# Mutations in a nanobody against a Rho termination factor N-terminal domain-containing protein

The target is a Rho termination factor N-terminal domain-containing protein from Fusobacterium.

Target sequence: MIVKALEKIRHNEIVYEKNSIFEVDQHSGEVLIKKKAAEIVEENVDQEDELEKMTVAELKQKAEKLGIDLKATKKDDIIAEIKEVTNEL

Starting nanobody, the first reference: QVQLQESGGGLVQPGGSLRLSCAASGSPVRNYILGWYRQPPGKQREWVATILQRGEILYADSVKGRFAISRDNAKNTVYLQMNDLKPEDTAVYYCNALRRGSNSWGQGTQVTVSS

Predicted starting complex, target first:
């Protein structure tokens, strides 16, 4: 679980100031979120992992479903075009 | 699995500058939340700066205006430009690459700020 600190947090002998972004186990993360000491960070990380695992054919299908008119042919450039539309630079 | 190697540490006088580099291999840095941390002598490791996948940048209050994080996706490298260095900046500096299912650290590079 990846979280953003809303206050200073000491976790696993590391000091995380407000606005730092770090990984915790699910149990610790749920405790921090319930206390409003941190907030979850998920959307963009998950999408980027998913795109990198896709083949060029799968990326083209995803772009078509999103209504994106791809101009690039290389995988890395196709991923950048999809991210530009979905993640608002 | 991304592997990280820091370099560019050394001895510098107060008010001086250093540029740290973090060379990555095994995976593109553009896919990671990239960070710099430091461990001062006798203290816990503390967060310094972060650059998100989309390029948003965050700094610890103690380094704002003096330090600048950047990345070069073509060279697969993360940088920390450190200006106006102070004795309290003395630490081992660590590079970090974070994404779901992967949290990787370098071995660190020593920065010593002493007159």
């Amino acid at each position: 679980m990846i979280v953003k600190a809303l206050e200073k947090i000491r976790h696993n002998e590391i000091v995380y100031e407000k606005n730092s972004i770090f990984e915790v186990d699910q149990h610790s993360g749920e405790v921090l979120i319930k206390k409003k000491a941190a907030e979850i960070v998920e959307e963009n990380v998950d999408q980027e992992d998913e795109l990198e695992k896709m083949t060029v054919a799968e990326l083209k299908q995803k772009a078509e479903k999103l209504g994106i008119d791809l101009k690039a042919t290389k995988k890395d450039d196709i991923i950048a075009e999809i991210k530009e539309v979905t993640n608002e630079l | 699995q991304v592997q990280l190697q820091e370099s560019g540490g050394g001895l510098v006088q107060p008010g001086g500058s250093l540029r740290l580099s973090c060379a990555a291999s095994g995976s593109p840095v553009r896919n990671y939340i990239l960070g710099w941390y430091r461990q001062p002598p006798g203290k816990q490791r503390e967060w310094v700066a972060t650059i998100l996948q989309r390029g948003e940048i965050l700094y610890a209050d103690s380094v704002k205006g003096r330090f600048a994080i950047s990345r070069d996706n073509a060279k697969n490298t993360v940088y920390l430009q450190m200006n106006d260095l102070k004795p309290e900046d003395t630490a081992v500096y660590y590079c970090n690459a974070l994404r779901r299912g992967s949290n990787s650290w370098g071995q660190g590079t020593q920065v010593t700020v002493s007159s």

No binding was measured for this account: the structures and the outcomes alike are computed predictions.

1. Trial 1 made the mutation L98V in CDR3 of the binder, and the variant is expected to be a weaker binder than the starting design. In the reference, L98 packed against I2, F22 and E23 of the target. V98 kept only the contact with E23. Two contacts elsewhere also disappeared: the hydrogen bond from binder N31 to target E52 and the salt bridge from binder R99 to target D49. Valine is smaller than leucine, which probably left it short of the hydrophobic residues I2 and F22. The starting design remained the reference.

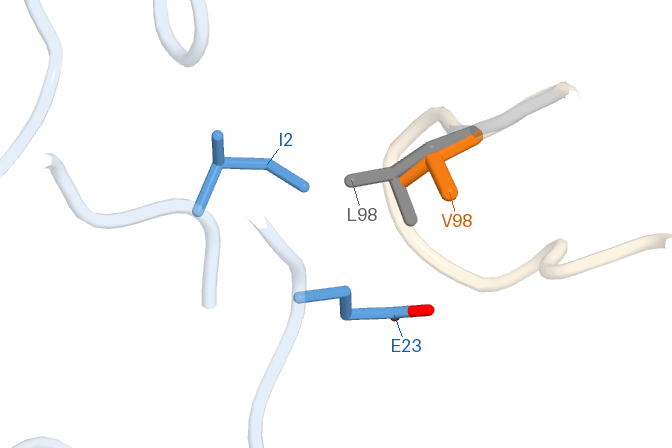
L98V, with the old side chain in gray, the new one in orange and target residues I2 and E23 in blue. In every panel, a dashed line is a polar contact in that particular model; the description keeps to bonds found in a majority of the models.

2. Trial 2 joined two CDR2 mutations, R54A/L58N, and the predicted effect was positive. R54 had only grazed target residues N44 and L89, and A54 made no lasting contact. L58 had packed on N19 and I21 of the target; N58 kept N19 alone. The binder also shifted on the target, losing the N31 hydrogen bond to E52 and the salt bridges from R99 to D49 and from R100 to D46, while binder D61 came close to target E17, which carries the same charge. On contacts alone this looks like a loss, so the listed interactions do not explain the gain, and the two mutations were not separated. The double mutant became the reference.

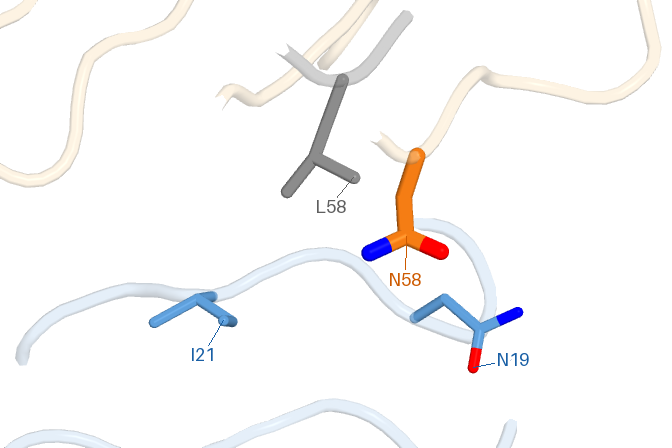
L58N, shown with target residues N19 and I21.

3. Trial 3 made the mutation Q53N in CDR2, with a predicted effect close to neutral. Q53 had no lasting contact with the target in the reference, and N53 only brushed N44 and V45. Binder L98 picked up a contact with target I21. Asparagine and glutamine are both polar and uncharged, so a small effect at a position with so little contact is unsurprising. The reference stayed as it was.

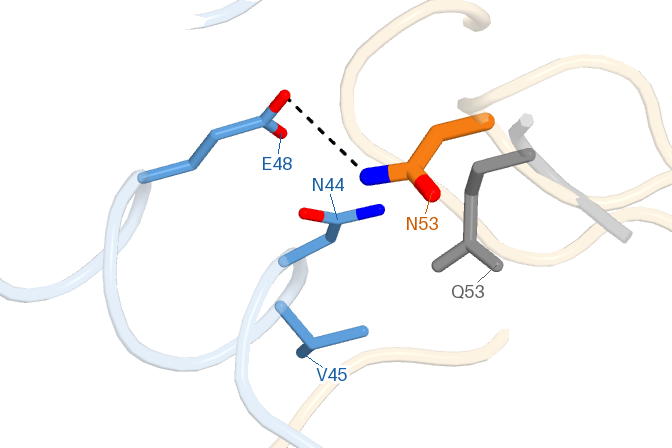
Q53N, shown with target residues N44, V45 and E48.

4. Trial 4 made the mutation L52Y, also in CDR2, and the variant is expected to be a much weaker binder. L52 had packed on target I21. With Y52 the model gave no dependable placement of the binder, so no new contacts can be read. Tyrosine is much bulkier than leucine, and there may not have been room for it here. The reference was kept.

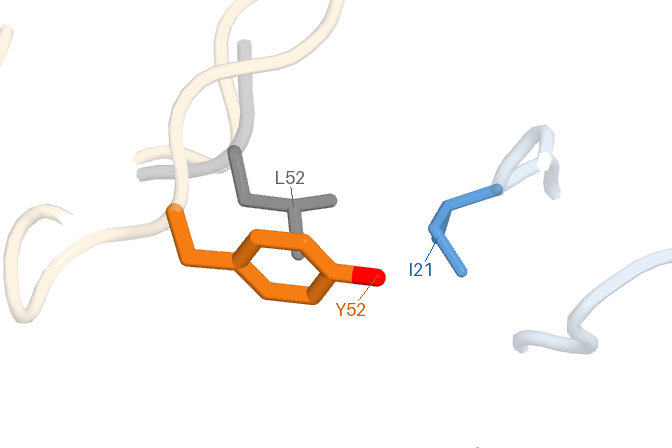
L52Y, shown with target residue I21.

5. Trial 5 paired R30H in CDR1 with L98K in CDR3, and the predicted effect was strongly negative. R30 had made only slight contact with target N87, whereas L98 had packed on I2, F22 and E23. The variant's pose was too uncertain to show what replaced these contacts. Lysine's charge is a poor match for hydrophobic I2 and F22, which may have contributed, but the pair was tested together and the loss cannot be assigned to either mutation. The reference did not change.

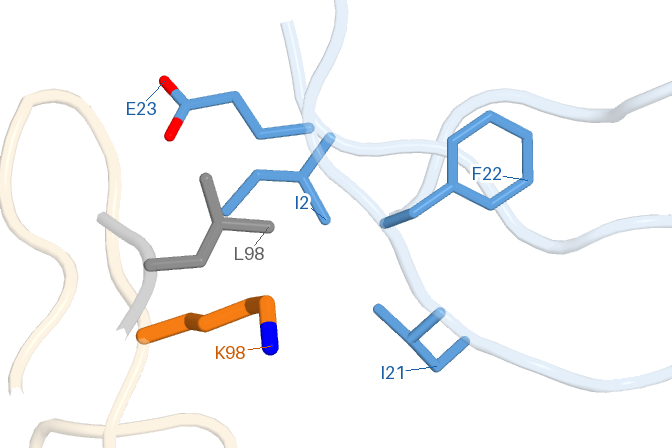
L98K, shown with target residues I2, I21, F22 and E23.

6. Trial 6 combined T50P in CDR2 with R100G in CDR3, and this variant too is expected to be a much weaker binder. T50 had lightly touched target I21. R100 had packed on target E43 and formed a salt bridge with it, something glycine, with no side chain, cannot do. That loss may be part of the reason, but proline at position 50 could also have mattered, and the modelled pose was not reliable enough to tell. The reference carried on unchanged.

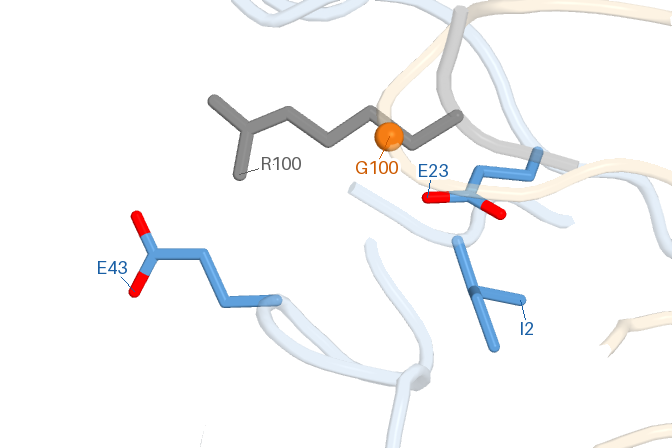
R100G, shown with target residues I2, E23 and E43.

7. Trial 7 returned to position 98 with L98I, and the predicted effect was negative. I98 still packed on F22 and E23 of the target but lost I2. Elsewhere, binder N58 lost its packing on N19, and D61 was no longer close to E17. Isoleucine is as hydrophobic as leucine and about the same size, so the difference probably lies in its shape, which is branched nearer the backbone. L98 stayed in the reference.

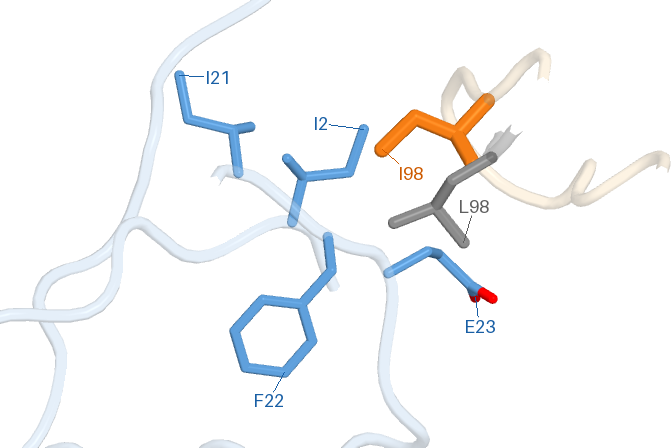
L98I, shown with target residues I2, I21, F22 and E23.

8. Trial 8 made the mutation R30S in CDR1, and the predicted binding was essentially unchanged. The slight contact between R30 and target N87 vanished, and S30 made no lasting contact of its own. The binder shifted, and R100 gained a salt bridge with target D49. Since R30 had made so little contact, there was probably little to lose by replacing it. The reference was not updated.

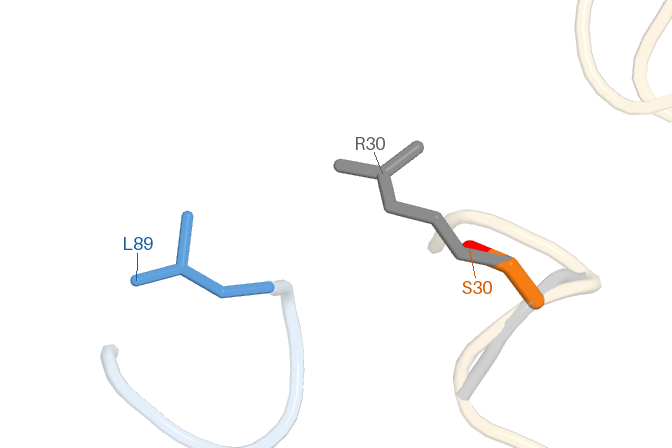
R30S, shown with target residue L89.

9. Trial 9 joined I33L in CDR1 with R100W in CDR3, and the variant is expected to be a weaker binder. L33 packed on target I21 just as I33 had. The larger change was at position 100, where the packing and salt bridge with E43 gave way to packing on M1 and I2. The binder shifted, and N103 gained a hydrogen bond to target E23. Loss of the charge pair with E43 may have outweighed the new contacts, though the two mutations were not tested apart. The reference held.

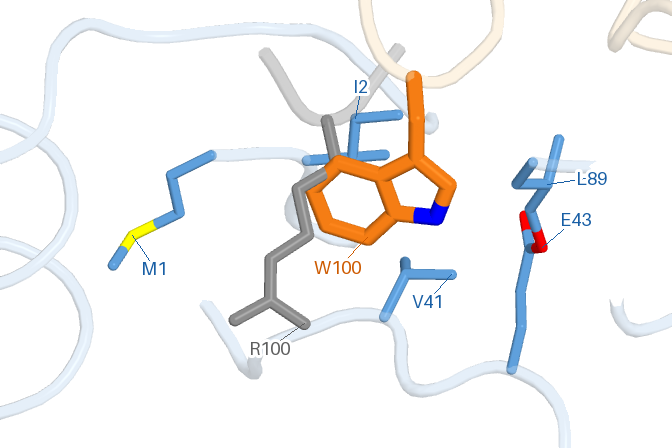
R100W, shown with target residues M1, I2, V41, E43 and L89.

10. Trial 10 combined T50D in CDR2 with R100N in CDR3, and the predicted effect was about neutral. The side chain of D50 formed a hydrogen bond to the backbone of target I21, which T50 had only touched. N100 gave up the contacts with E43 but packed on V45 and D46 and hydrogen-bonded to D46. Binder R30 and N73 also reached target L89, and N103 hydrogen-bonded to E23. The new polar contacts may simply have balanced the lost salt bridge. The reference remained in place.

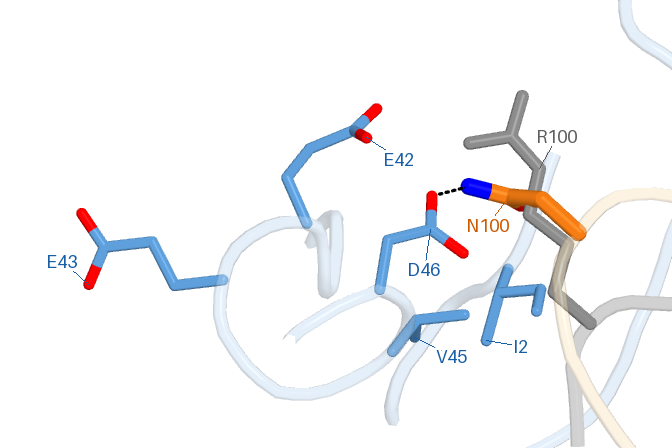
R100N, shown with target residues I2, E42, E43, V45 and D46.

11. Trial 11 made the mutation L98E in CDR3, and the predicted effect was strongly negative. The leucine it replaced had packed on I2, F22 and E23 of the target, and no trustworthy pose emerged for the variant. Glutamate would place a negative charge among hydrophobic residues and near E23, itself negative, which is a likely reason for the loss. The reference kept L98.

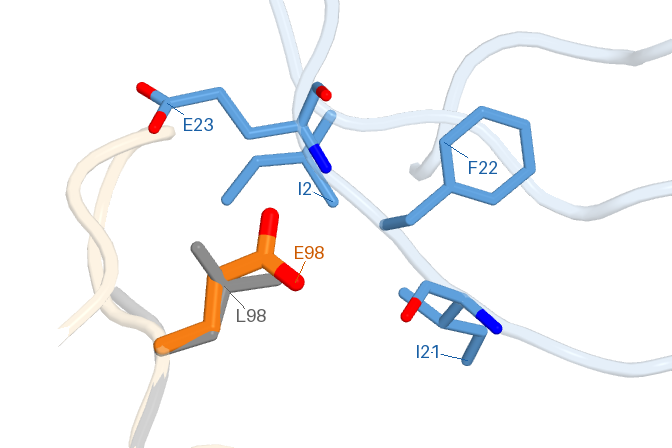
L98E, shown with target residues I2, I21, F22 and E23.

12. Trial 12 made the mutation L52F in CDR2, and the variant is expected to be a far weaker binder. L52 had packed on target I21; with F52 the binder could not be placed with confidence. Phenylalanine is hydrophobic like leucine but larger. Since Y52 had also been predicted to be much weaker, bulk is a more likely problem than polarity. The reference still carried L52.

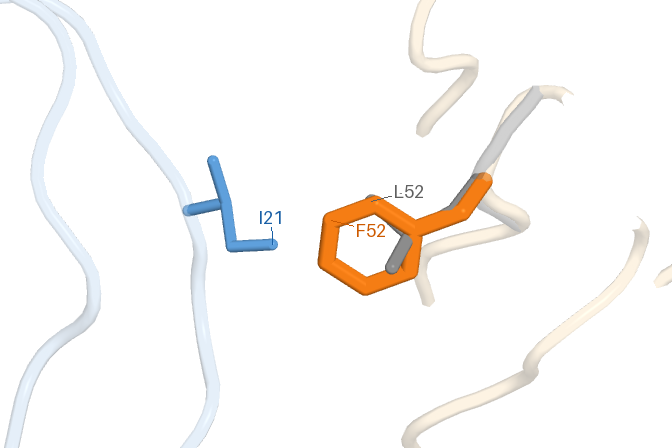
L52F, shown with target residue I21.

13. Trial 13 made the mutation I33Y in CDR1, and the variant is expected to be a stronger binder. I33 had packed on target I21 alone, while Y33 packed on I2, I21 and V41. The binder shifted, L98 added I21 to its contacts, and N103 formed a hydrogen bond to E23. The larger aromatic ring probably covered more of this hydrophobic patch. I33Y joined R54A and L58N in the new reference.

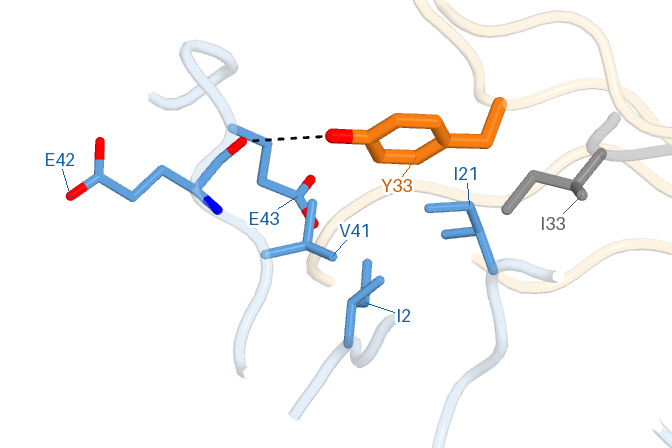
I33Y, shown with target residues I2, I21, V41, E42 and E43.

14. Trial 14 made the mutation L52I in CDR2, with a positive predicted effect. In the current reference L52 only grazed target I21, and I52 did the same, so the direct contact does not account for the gain. The changes lay elsewhere: as the binder shifted, Y33 packed on and hydrogen-bonded to target E42, and E56 formed a salt bridge with target K4, while R100 lost its packing on E43. These new polar contacts may underlie the improvement. L52I was carried into the reference.

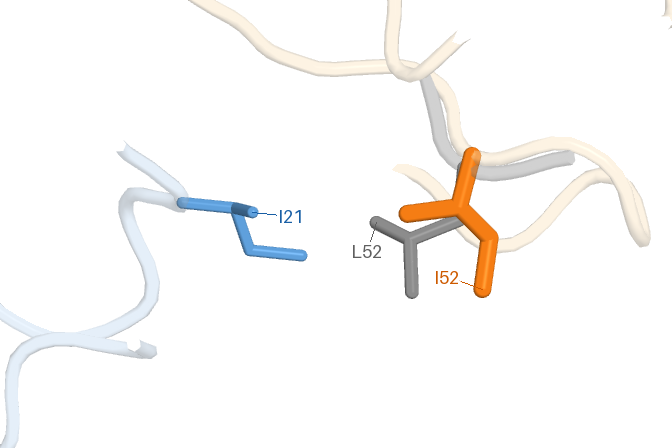
L52I, shown with target residue I21.

15. Trial 15 tried L98V again, now in the updated reference, and the predicted effect was strongly negative. L98 had packed on I2, I21, F22 and E23 of the target; V98 kept only I2. The hydrogen bond from N103 to E23 was lost as well. As in trial 1, the smaller side chain probably covered too little of the hydrophobic surface. The reference was retained.

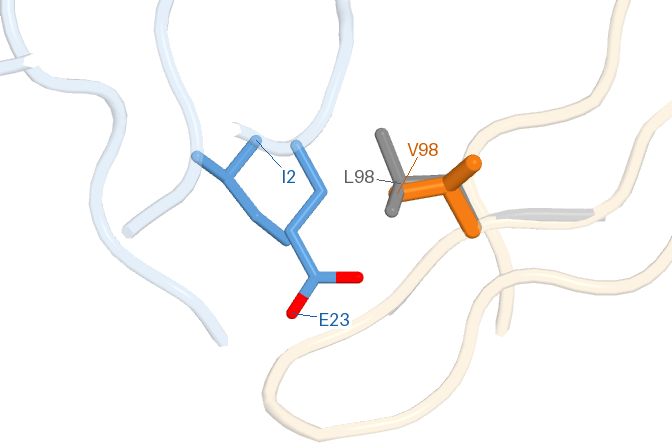
L98V, shown with target residues I2 and E23.

16. Trial 16 joined Y33I in CDR1 with Q53N in CDR2, and the variant is expected to be a weaker binder. Y33 had packed on I2, I21, V41 and E42 and hydrogen-bonded to E42; I33 packed only on I21 and E43. Position 53 went from a slight touch on E42 to slight touches on E43 and V45. Isoleucine cannot make the tyrosine's side-chain hydrogen bond, which is a probable cause. Q53N alone had been near neutral in an earlier reference, which also points towards position 33 without proving it. Y33 and Q53 stayed.

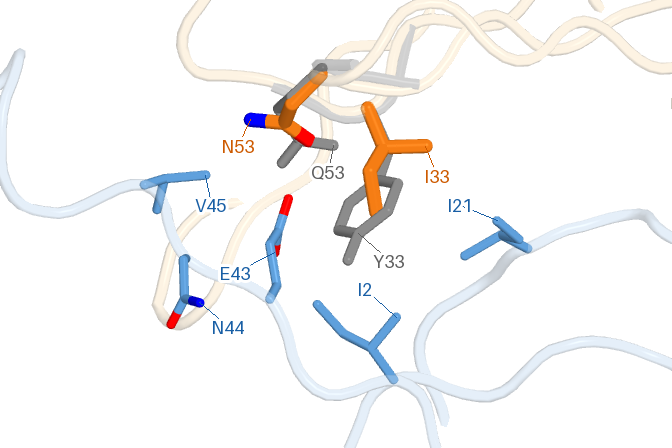
Y33I/Q53N, shown with target residues I2, I21, E43, N44 and V45.

17. Trial 17 made the mutation Y33R in CDR1, and the predicted effect was strongly negative. R33 still packed on target I21 but lost I2, V41 and E42, including the hydrogen bond to E42. The salt bridge between binder E56 and target K4 also went. Arginine's charge is probably ill suited to the hydrophobic residues that the tyrosine ring had covered, even with E42 nearby. The reference was unaltered.

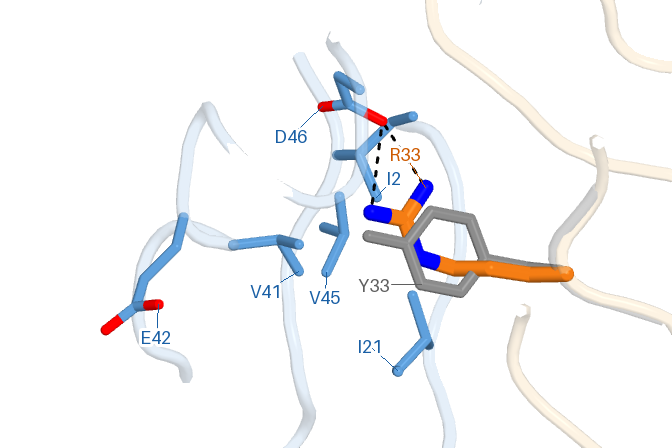
Y33R, shown with target residues I2, I21, V41, E42, V45 and D46.

18. Trial 18 made the mutation L98Y in CDR3, and the variant is expected to be a much weaker binder. L98 had packed on I2, I21, F22 and E23 of the target, but the model settled on no dependable pose for Y98. The larger, more polar tyrosine probably did not fit where leucine had. The reference kept its leucine.

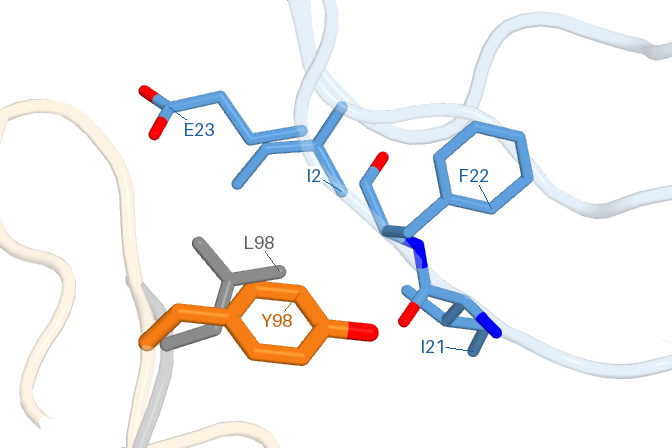
L98Y, shown with target residues I2, I21, F22 and E23.

19. Trial 19 made the mutation N103K in CDR3, and the predicted effect was negative. N103 had hydrogen-bonded to target E23, whereas K103 only grazed that residue. Lysine's positive charge might have been expected to suit a glutamate, but no salt bridge appeared, and the lost hydrogen bond is the likeliest reason for the decline. The reference was left as it stood.

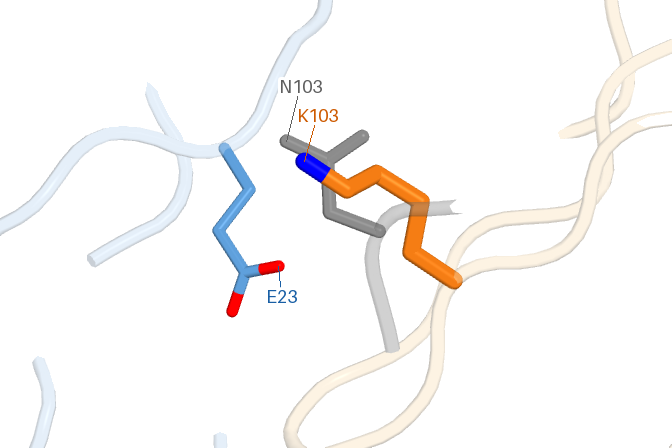
N103K, shown with target residue E23.

The best design overall was therefore the reference set in trial 14, which carries R54A/L58N/I33Y/L52I and is predicted to bind far more strongly than the starting nanobody.

Final nanobody: QVQLQESGGGLVQPGGSLRLSCAASGSPVRNYYLGWYRQPPGKQREWVATIIQAGEINYADSVKGRFAISRDNAKNTVYLQMNDLKPEDTAVYYCNALRRGSNSWGQGTQVTVSS

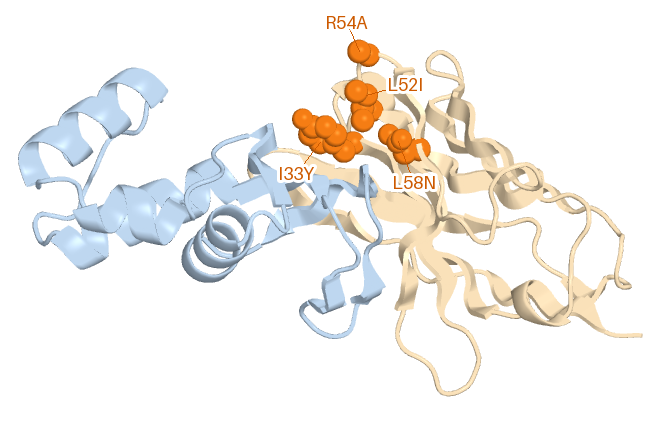
The whole final complex, with the target in pale blue, the binder in pale orange and the side chains that differ from the start as orange spheres.

## What this target wants from a binder

The predictions favor a hydrophobic centre with polar contacts around it. Binder position 98 should be leucine, set against target I2, I21, F22 and E23: valine and isoleucine were predicted to be weaker, and glutamate and tyrosine much weaker, as was lysine when paired with R30H. Position 33 favors tyrosine, which combines an aromatic surface for I2, I21 and V41 with a hydrogen bond to E42. Arginine there was strongly unfavorable, and isoleucine was also predicted to be inferior.

Position 52, near target I21, favors a compact aliphatic residue, with isoleucine ahead of leucine and both bulky aromatics strongly disfavored. Around this centre, asparagine at 103 is worth keeping for its hydrogen bond to E23, and glutamate at 56 pairs with K4, though position 56 itself was never varied.

Other lessons are less certain. R54A and L58N were predicted to help together, but their shares are unknown. Changes at position 100 always came with another mutation, and their outcomes ranged from neutral to strongly negative. Positions 30 and 53 tolerated R30S and Q53N, so they seem to offer little. The framework residues Y37, Q44, R45, W47, D61 and W105 also touch the target, along a stretch that includes E13, I14, V15, Y16, E17, N19 and S20, but none was tested. The main things to avoid are charge at positions 33 and 98, and excess bulk at 52 and 98.